Side-chain swaps in a minibinder against a pyridoxamine 5'-phosphate oxidase family protein

The binder covered a surface of largely nonpolar strands, bordered by loops and a helix bearing adjacent tryptophans, on a pyridoxamine 5'-phosphate oxidase family protein from Terriglobia. The 69-residue, three-helix minibinder met this surface mainly with its first and third helices. Every structure and binding outcome was predicted by modeling the interface, not measured.

Target sequence: MRITSISQQECTELLQRVSIGRLACSLNDQPYVVPVAFSYEPDRLYFFSTFGKKIKWMRQNPKVCLQADEIGNRWNWISVIVTGTYSELNVPQYHTAQREHAREQLAAQCSEWWRIPLAETGDRSLVSSIETVFFRIDIKSMSGLRAVPEAEEAAKLDGVSKAALHPSD

Starting binder sequence: SRERERQRERERIAERIVVRAILRAEAGDPFDPEEKGRIVAEAGREVLRRTGDERLTRRAVLFLIAFLF

Predicted complex (target, then binder):
């Protein structure tokens, strides 16, 4: 297994193709981390959530970290860490366009089923009763690592084995 | 096709279960992770029981965790 740092472009490519990460926040030196759904665009991550502990803490301390990864196996993975600042898109007079943009980004990247609370209030009256906090992270930095298999490990992943080449042991 | 219709039906079932779980969590204490955990686990068991679809169940549970916590 070979582990290397990856470029900023490789970091953004990962953030564009995955939609689940781990969001870390802190208050009074106490860390708190939970899984979150997100979407990426240059310099920004968008989120939605119900009101809960992470929202309460990020309102008091907006310094946050997000980790996302794509793990094929122990020899083949990518991990990205993002640091940034929480901004809440909750003031209707100022944030209507920003909330709609966040909704569109999340709907596009968090496909399939994540869209239930993001839907407009058209033909789903129960969804309209769900209170959602939209927020973003303004990205300060990104870094990442990649593992790739060596030749021996790659041969194991292809399912080619010594037994397949010599079936009658 | 009939298989596509069956898949859409499983998704509608899971969606109703997920929405109900969200509404239950919103009615409760927003800072009680044990209550939220019980709601999510119950919803996951119900999706699996009614659909038999492990992939759909995993997606439903991950969504609820990401949204509620």
């Amino acid at each position: 297994m070979r582990i290397t740092s990856i470029s900023q472009q490789e970091c953004t490519e990962l953030l564009q193709r995955v939609s689940i990460g781990r969001l870390a926040c802190s208050l009074n030196d106490q860390p708190y981390v939970v899984p979150v759904a997100f979407s990426y665009e240059p310099d920004r991550l968008y989120f939605f959530s119900t009101f809960g502990k992470k929202i309460k803490w990020m309102r008091q301390n907006p310094k946050v970290c997000l980790q996302a990864d794509e793990i094929g196996n122990r020899w083949n993975w990518i991990s990205v860490i993002v640091t940034g600042t929480y901004s809440e898109l909750n003031v209707p007079q100022y944030h209507t366009a920003q909330r709609e943009h966040a909704r569109e980004q999340l709907a596009a990247q968090c496909s399939e089923w994540w869209r239930i609370p993001l839907a407009e209030t058209g033909d789903r009256s129960l969804v309209s009763s769900i209170e959602t906090v939209f927020f973003r992270i303004d990205i300060k930095s990104m870094s990442g690592l990649r593992a790739v298999p060596e030749a021996e490990e790659a041969a194991k992943l292809d399912g080619v084995s010594k037994a397949a080449l010599h079936p009658s042991d | 096709s009939r298989e596509r219709e069956r898949q859409r039906e499983r998704e509608r079932i899971a969606e109703r279960i997920v929405v109900r779980a969200i509404l239950r969590a919103e009615a409760g204490d927003p800072f009680d992770p044990e209550e939220k955990g019980r709601i999510v686990a119950e919803a996951g068991r119900e999706v699996l029981r009614r659909t038999g679809d492990e992939r759909l169940t995993r997606r439903a549970v991950l969504f609820l965790i990401a949204f509620l916590f």

Each variant was made from, and compared with, the parent sequence, meaning the best design up to that point. Only predicted improvements were carried forward. Residues belong to the binder unless marked as the target's.

1. Phe69Ser changed the last residue, which lay against target Val34 and made a backbone hydrogen bond to target Lys54. Against the parent sequence, the variant tied on predicted affinity. Serine still reached target Val34, and its backbone bonded to that of target Lys53, suggesting that the aromatic ring was dispensable.

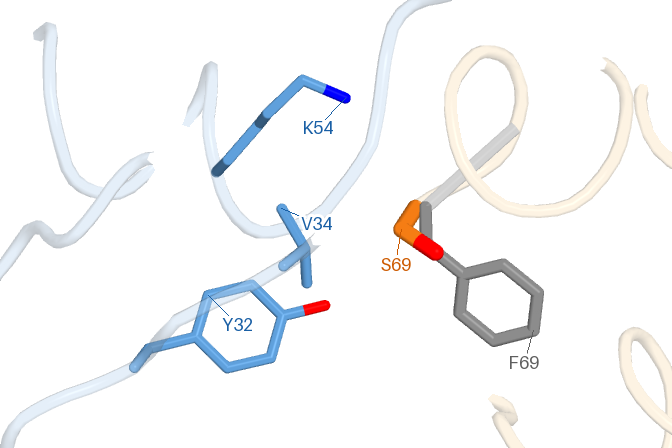
Phe69Ser, with the old side chain in gray, the new one in orange and target Tyr32, Val34 and Lys54 in blue. Each close-up shows one of several predicted models, with close polar atoms joined by dashes; some don't hold up in repeat predictions, and the text doesn't count them.

2. Phe63Lys replaced a third-helix ring that rested on target Trp113, Trp114 and Pro117. The swap was predicted to leave an equally good binder. Lysine lost the proline but kept both tryptophans, so its long aliphatic stem probably stood in for much of the ring.

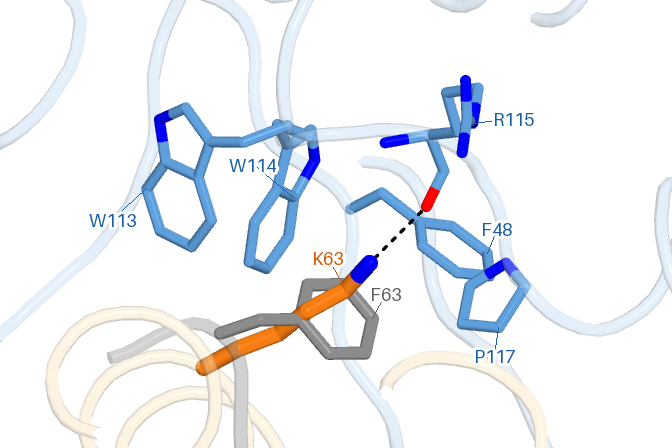
Phe63Lys beside target Trp113, Trp114 and Pro117.

3. Ile22Trp/Phe69Trp enlarged a first-helix residue touching target Ile130 and the terminal residue touching target Val34 and Lys54. Introduced into the parent sequence, the pair impaired predicted binding. The complex could not be modeled reliably, so no new contacts could be assigned. Crowding by a bulky indole ring was plausible, but neither swap could be singled out.

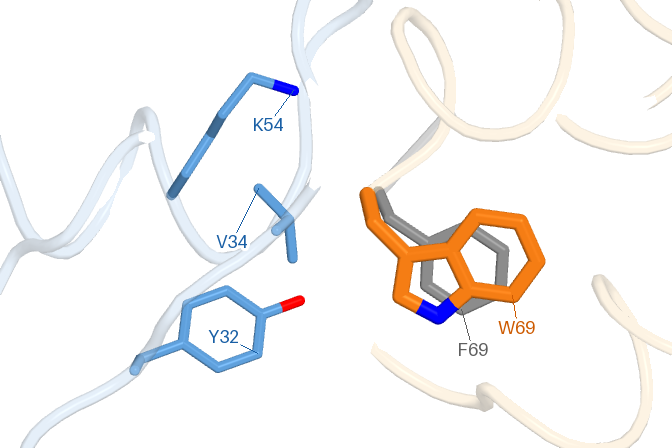
Phe69Trp beside target Tyr32, Val34 and Lys54.

4. Leu23Arg altered a first-helix residue that only grazed target Leu126, Ser129 and Ile130. The predicted result was no change in binding. Arginine lay along target Leu126 and hydrogen-bonded to the backbone of target Ser125 and Leu126. At the interface edge, these bonds may merely have replaced bonds to water.

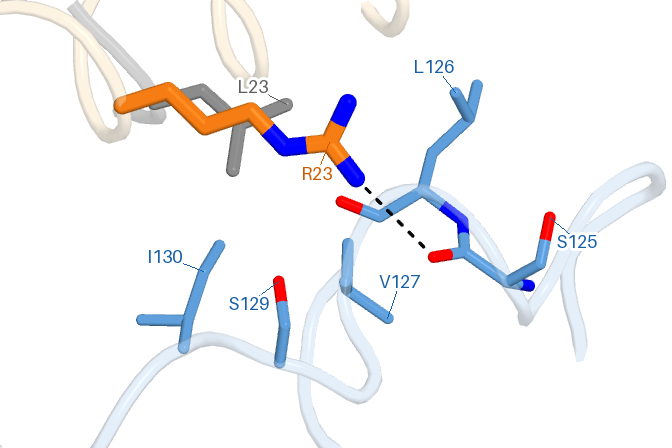
Leu23Arg with target Ser125, Leu126, Ser129 and Ile130.

5. Ala60Ile/Phe67Gln changed two third-helix positions. Ala60 brushed target Trp113, whereas Phe67 sat among target Phe48, Ser49, Thr50, Pro117 and Ile130, with backbone hydrogen bonds to the serine and threonine. The pair made for an unchanged binder in the prediction. Gln67 retained target Phe48 and Ser49 and bonded to the backbone of target Phe48 and Thr50. Ile60 reached target Ile116, while Ala14, Val18 and Leu56 left target Trp113. The new contacts may have offset the lost packing.

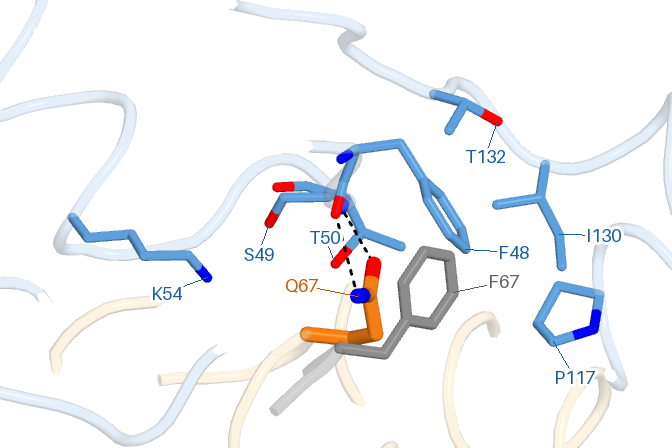
Phe67Gln among target Phe48, Ser49, Thr50, Pro117 and Ile130.

6. Ala66Met lengthened a small third-helix side chain that touched target Val36 and Trp114. Relative to the parent sequence, it gave a better predicted binder and was kept. Methionine spread across target Ile20, Pro35, Val36, Ala37 and Trp113, and first-helix contacts shifted from target Trp113 and Ile116 to target Trp114. The flexible, nonpolar chain probably filled space over the strands that a methyl group could not reach.

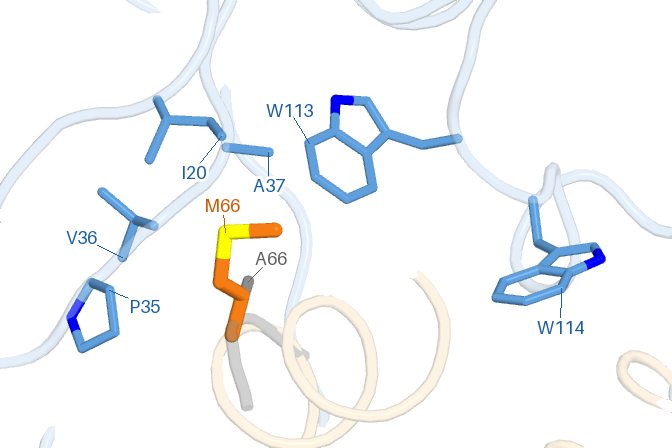
Ala66Met with target Ile20, Pro35, Val36, Ala37, Trp113 and Trp114.

7. Leu23Lys/Phe67Gly replaced a leucine now resting on target Leu126, Ser129 and Ile130, and removed the ring lying among target Phe48, Ser49, Thr50, Ile130 and Thr132. The variant lost to the parent sequence on predicted affinity. Lys23 hydrogen-bonded to target Ser129, but Gly67 kept only a backbone bond to target Thr50, and Pro30 and Phe31 parted from target Phe51. The emptied site at position 67 was the likelier cause, although this variant did not separate the swaps.

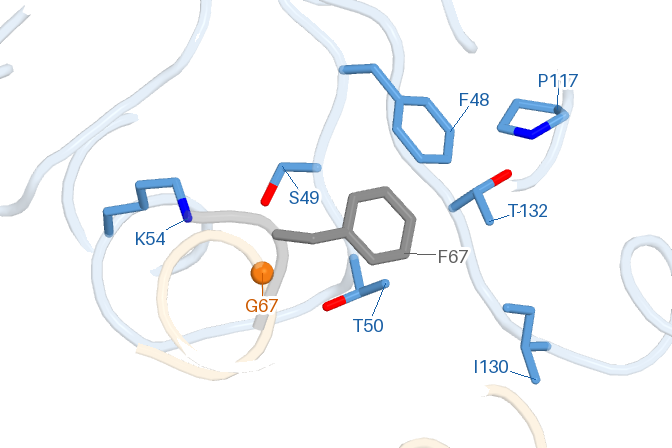
Phe67Gly among target Phe48, Ser49, Thr50, Ile130 and Thr132.

8. Glu26Gln/Ala60Met changed a first-helix glutamate, which touched target Thr50 and bonded to the backbone of target Glu131, and an alanine against target Trp114. Swapping in both was predicted to leave a stronger binder, and both were carried forward. Gln26 bonded to the backbone of target Ser129 and Glu131, while Met60 found no lasting contact. An amide can donate hydrogen bonds and avoids placing negative charge beside a target glutamate, which may have helped, but the swaps were not tested apart here.

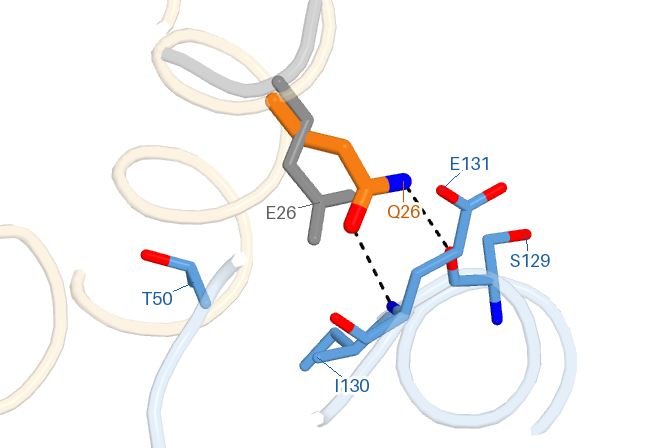
Glu26Gln beside target Thr50, Ser129, Ile130 and Glu131.

9. Ile22Val trimmed one carbon from the side chain facing target Ile130. In the parent sequence, this swap boosted predicted binding and was retained. Valine touched the same target residue, so the contacts did not explain the gain. The smaller side chain may simply have fitted with less strain.

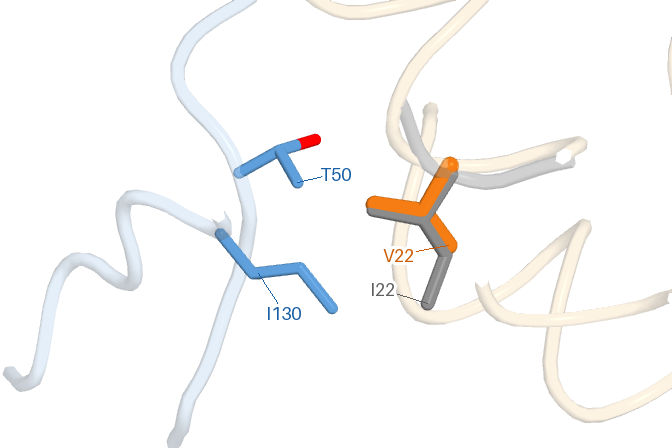
Ile22Val beside target Thr50 and Ile130.

10. Val19Ser put a small polar residue where the first helix met target Leu126, Val127 and Ile130. No change in binding was predicted. Of these, serine kept only the leucine, but Glu15 gained a hydrogen bond to target Thr121 and Arg20 reached target Leu126. These neighbors possibly made up for the lost nonpolar contact.

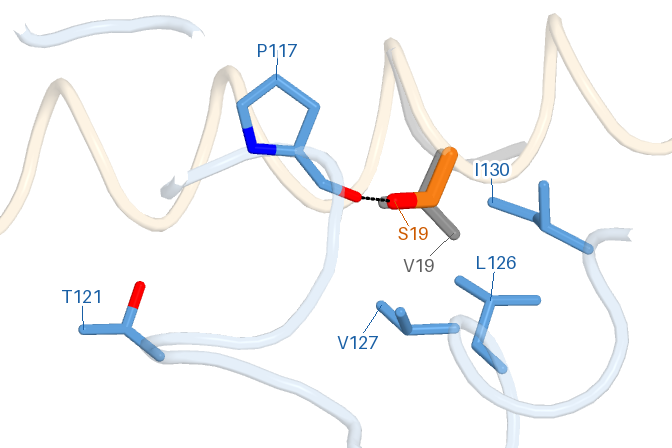
Val19Ser with target Thr121, Leu126, Val127 and Ile130.

11. Val22Ile/Met60Ala restored two starting residues, replacing the valine on target Ile130 and a methionine that skimmed target Ile116. The pair made for a worse predicted binder. Ile22 still met target Ile130, and Ala60 had no stable partner. The loss agreed with the earlier preference for valine at position 22, although the contacts offered no clear cause.

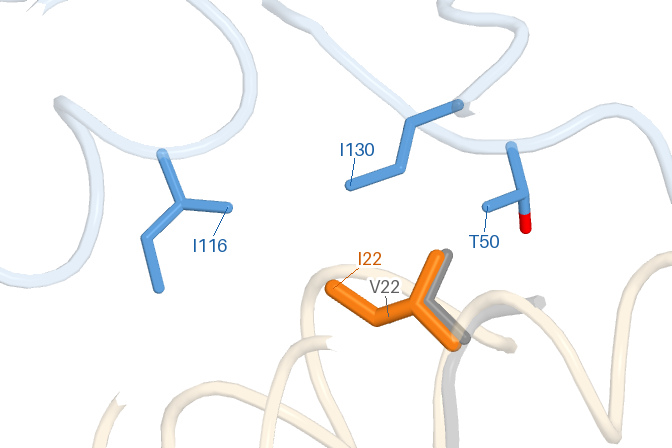
Val22Ile with target Thr50, Ile116 and Ile130.

12. Pro33Asn/Phe69Leu replaced a second-helix proline without a lasting target contact and the terminal phenylalanine, whose backbone now bonded to target Tyr32 and Lys54. Relative to the parent sequence, the variant was a better predicted binder, and both swaps were adopted. Asn33 formed a hydrogen bond to target Tyr32, and Leu69 kept the backbone bond to that tyrosine. The added polar contact was a plausible source of the gain, but neither swap was isolated.

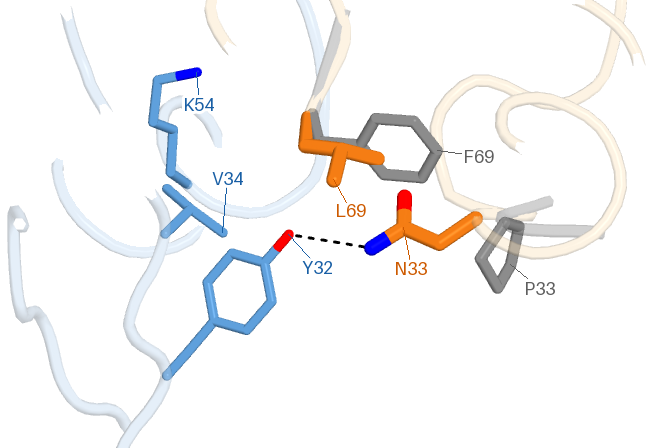
Pro33Asn/Phe69Leu with target Tyr32, Val34 and Lys54.

13. Phe67Asp/Leu68Lys placed charges at the end of the third helix, where Phe67 lay among target Phe48, Ser49, Thr50, Ile130 and Thr132 and Leu68 scarcely reached target Thr50. The variant lost heavily on predicted affinity. No dependable bound arrangement emerged. Burying a short, charged aspartate in the ring's place would probably be costly, though the lysine may also have contributed.

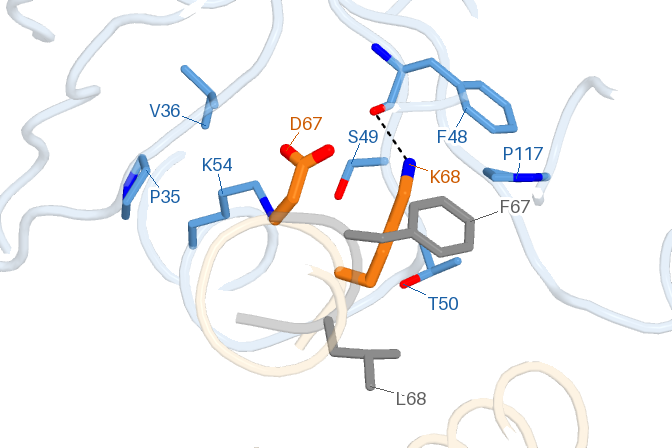
Phe67Asp/Leu68Lys with target Pro35, Val36, Phe48, Ser49 and Thr50.

14. Phe67Gly, this time alone, removed the same ring from its site between target Phe48 and Ile130. The swap was predicted to leave a far weaker binder. Backbone hydrogen bonds to target Ser49 and Thr50 persisted, but the side-chain packing vanished, and Leu23 and Gln26 lost target Ser129. Backbone bonding alone was apparently insufficient, and glycine may also have loosened the helix end.

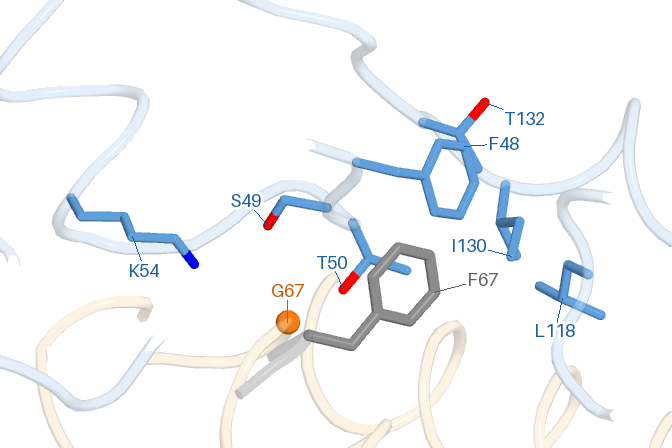
Phe67Gly with target Phe48, Ser49, Thr50, Leu118, Ile130 and Thr132.

15. Glu15Gln/Leu23Val altered two first-helix residues. Glu15 touched target Ile116 and bonded to the backbone of target Gly122, while Leu23 rested on target Ser129. Together the swaps did not alter predicted binding. Gln15 met target Ile116 and Pro117 and bonded to the backbone of target Ala119, and Val23 moved to target Leu126. One set of contacts seemed to have been traded for another of similar worth.

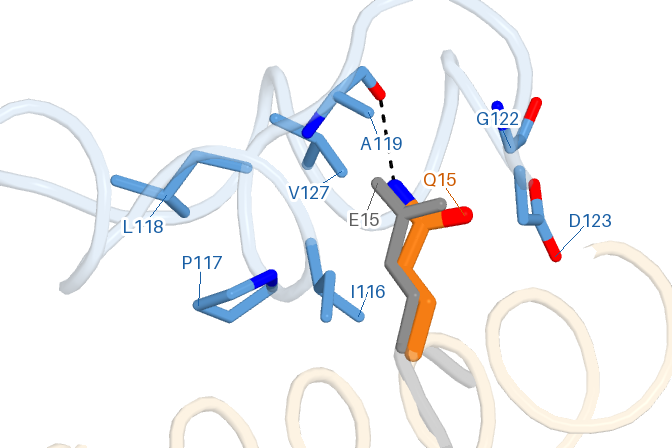
Glu15Gln beside target Ile116, Pro117, Ala119 and Gly122.

16. Lys36Phe/Arg59Met removed two positive charges, a second-helix lysine lightly touching target Phe51 and Gly52 and a third-helix arginine lying on target Trp113. The predicted result was a large loss of binding. Phe36 made no lasting contact, Met59 only grazed the tryptophan, and Pro30 and Phe31 came away from target Phe51. Arginine pairs well with aromatic rings, so that loss may have mattered, but disturbance of the loop near position 36 was also plausible.

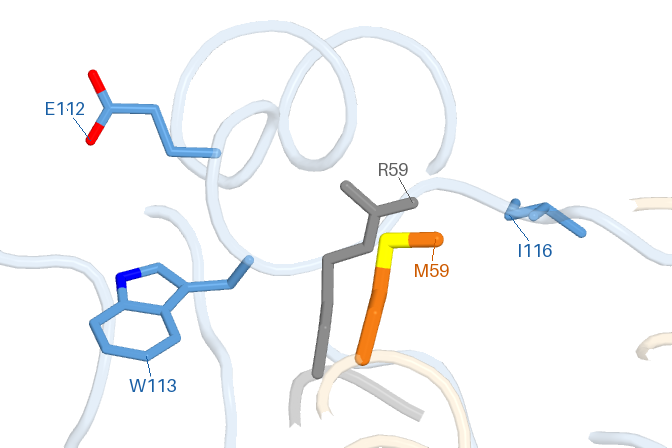
Arg59Met beside target Glu112, Trp113 and Ile116.

17. Met60Ala shortened a side chain that by now rested on target Ile116. It made for an unchanged binder in the prediction. Alanine had no persistent contact, implying that the methionine added little. In hindsight, this pointed to Gln26 for the gain in variant 8 and Ile22 for the loss in variant 11, although the parent sequences differed.

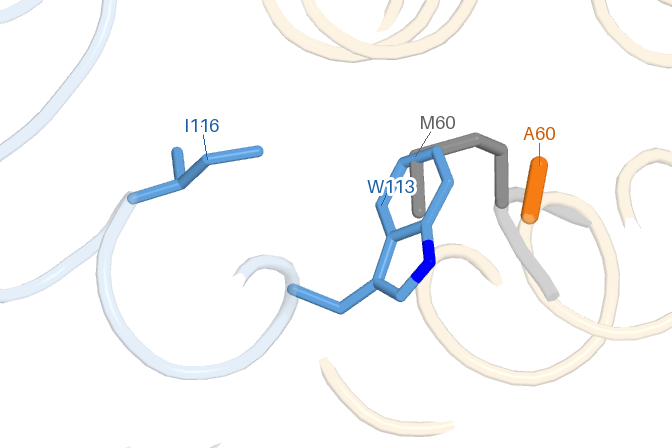
Met60Ala beside target Trp113 and Ile116.

18. Phe67Tyr added a hydroxyl to the ring among target Phe48, Ser49, Thr50, Ile130 and Thr132. Relative to the parent sequence, it gave an equivalent predicted binder. Tyrosine preserved the backbone bonds and most of the packing, reached target Pro117 and hydrogen-bonded to target Thr132. The new bond perhaps only repaid the cost of taking the hydroxyl out of water.

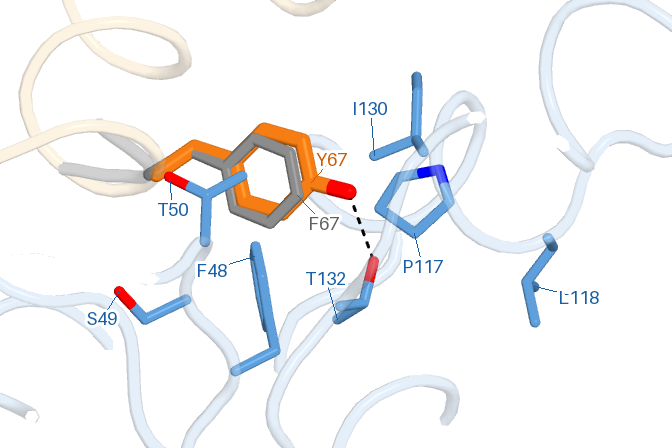
Phe67Tyr among target Phe48, Thr50, Pro117, Ile130 and Thr132.

19. Pro30Arg changed a residue that lay on target Phe51, in the loop after the first helix. The predicted result was no change in binding. Arginine kept that contact and formed a salt bridge with target Glu131. Leu69 also gained contacts, but Val19 left target Leu126 and Ile130, and Leu23 left target Ser129, so gains and losses probably canceled.

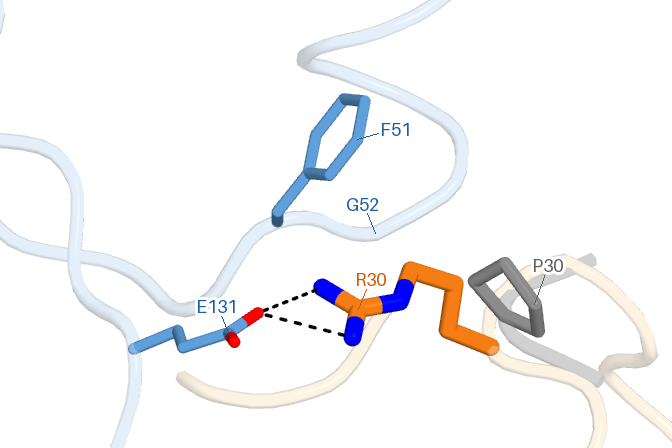
Pro30Arg beside target Phe51, Gly52 and Glu131.

The best design overall was variant 12, which carried Ile22Val/Glu26Gln/Pro33Asn/Ala60Met/Ala66Met/Phe69Leu. It was predicted to bind far better than the starting design, and its interface was modeled with confidence.

Final binder sequence: SRERERQRERERIAERIVVRAVLRAQAGDPFDNEEKGRIVAEAGREVLRRTGDERLTRRMVLFLIMFLL

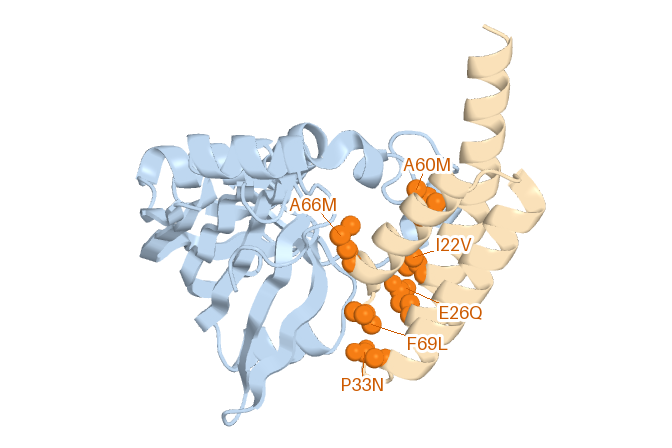
The whole final complex, with the target in pale blue, the binder in pale orange and the side chains that differ from the start as orange spheres.

Against this target, the predictions favored an interface centered on the end of the third helix. Position 66 did better with a long nonpolar methionine across target Ile20, Pro35, Val36 and Ala37. Position 67 suited a sizable, uncharged side chain against target Phe48 and Ser49, with its backbone bonded to target Thr50. Phenylalanine and tyrosine served equally, and glutamine was tolerated alongside Ile60. On the first helix, the predictions favored a compact valine at position 22 against target Ile130 and, less directly, a neutral amide at position 26 bonding to the backbone of target Ser129 and Glu131. Asn33 and Leu69, both bonded to target Tyr32, were favored as a pair.

The predictions argued against glycine at position 67 and against three paired swaps: charges at 67 and 68, tryptophans at 22 and 69, and nonpolar replacements for Lys36 and Arg59. Two weaker predicted binders also lost the contact of Pro30 and Phe31 with target Phe51, which suggested that it was worth preserving. Positions 15, 19, 23, 30, 60 and 63 each accepted a different side chain without a predicted cost, and extra hydrogen bonds or a salt bridge at positions 23 and 30 brought no predicted gain.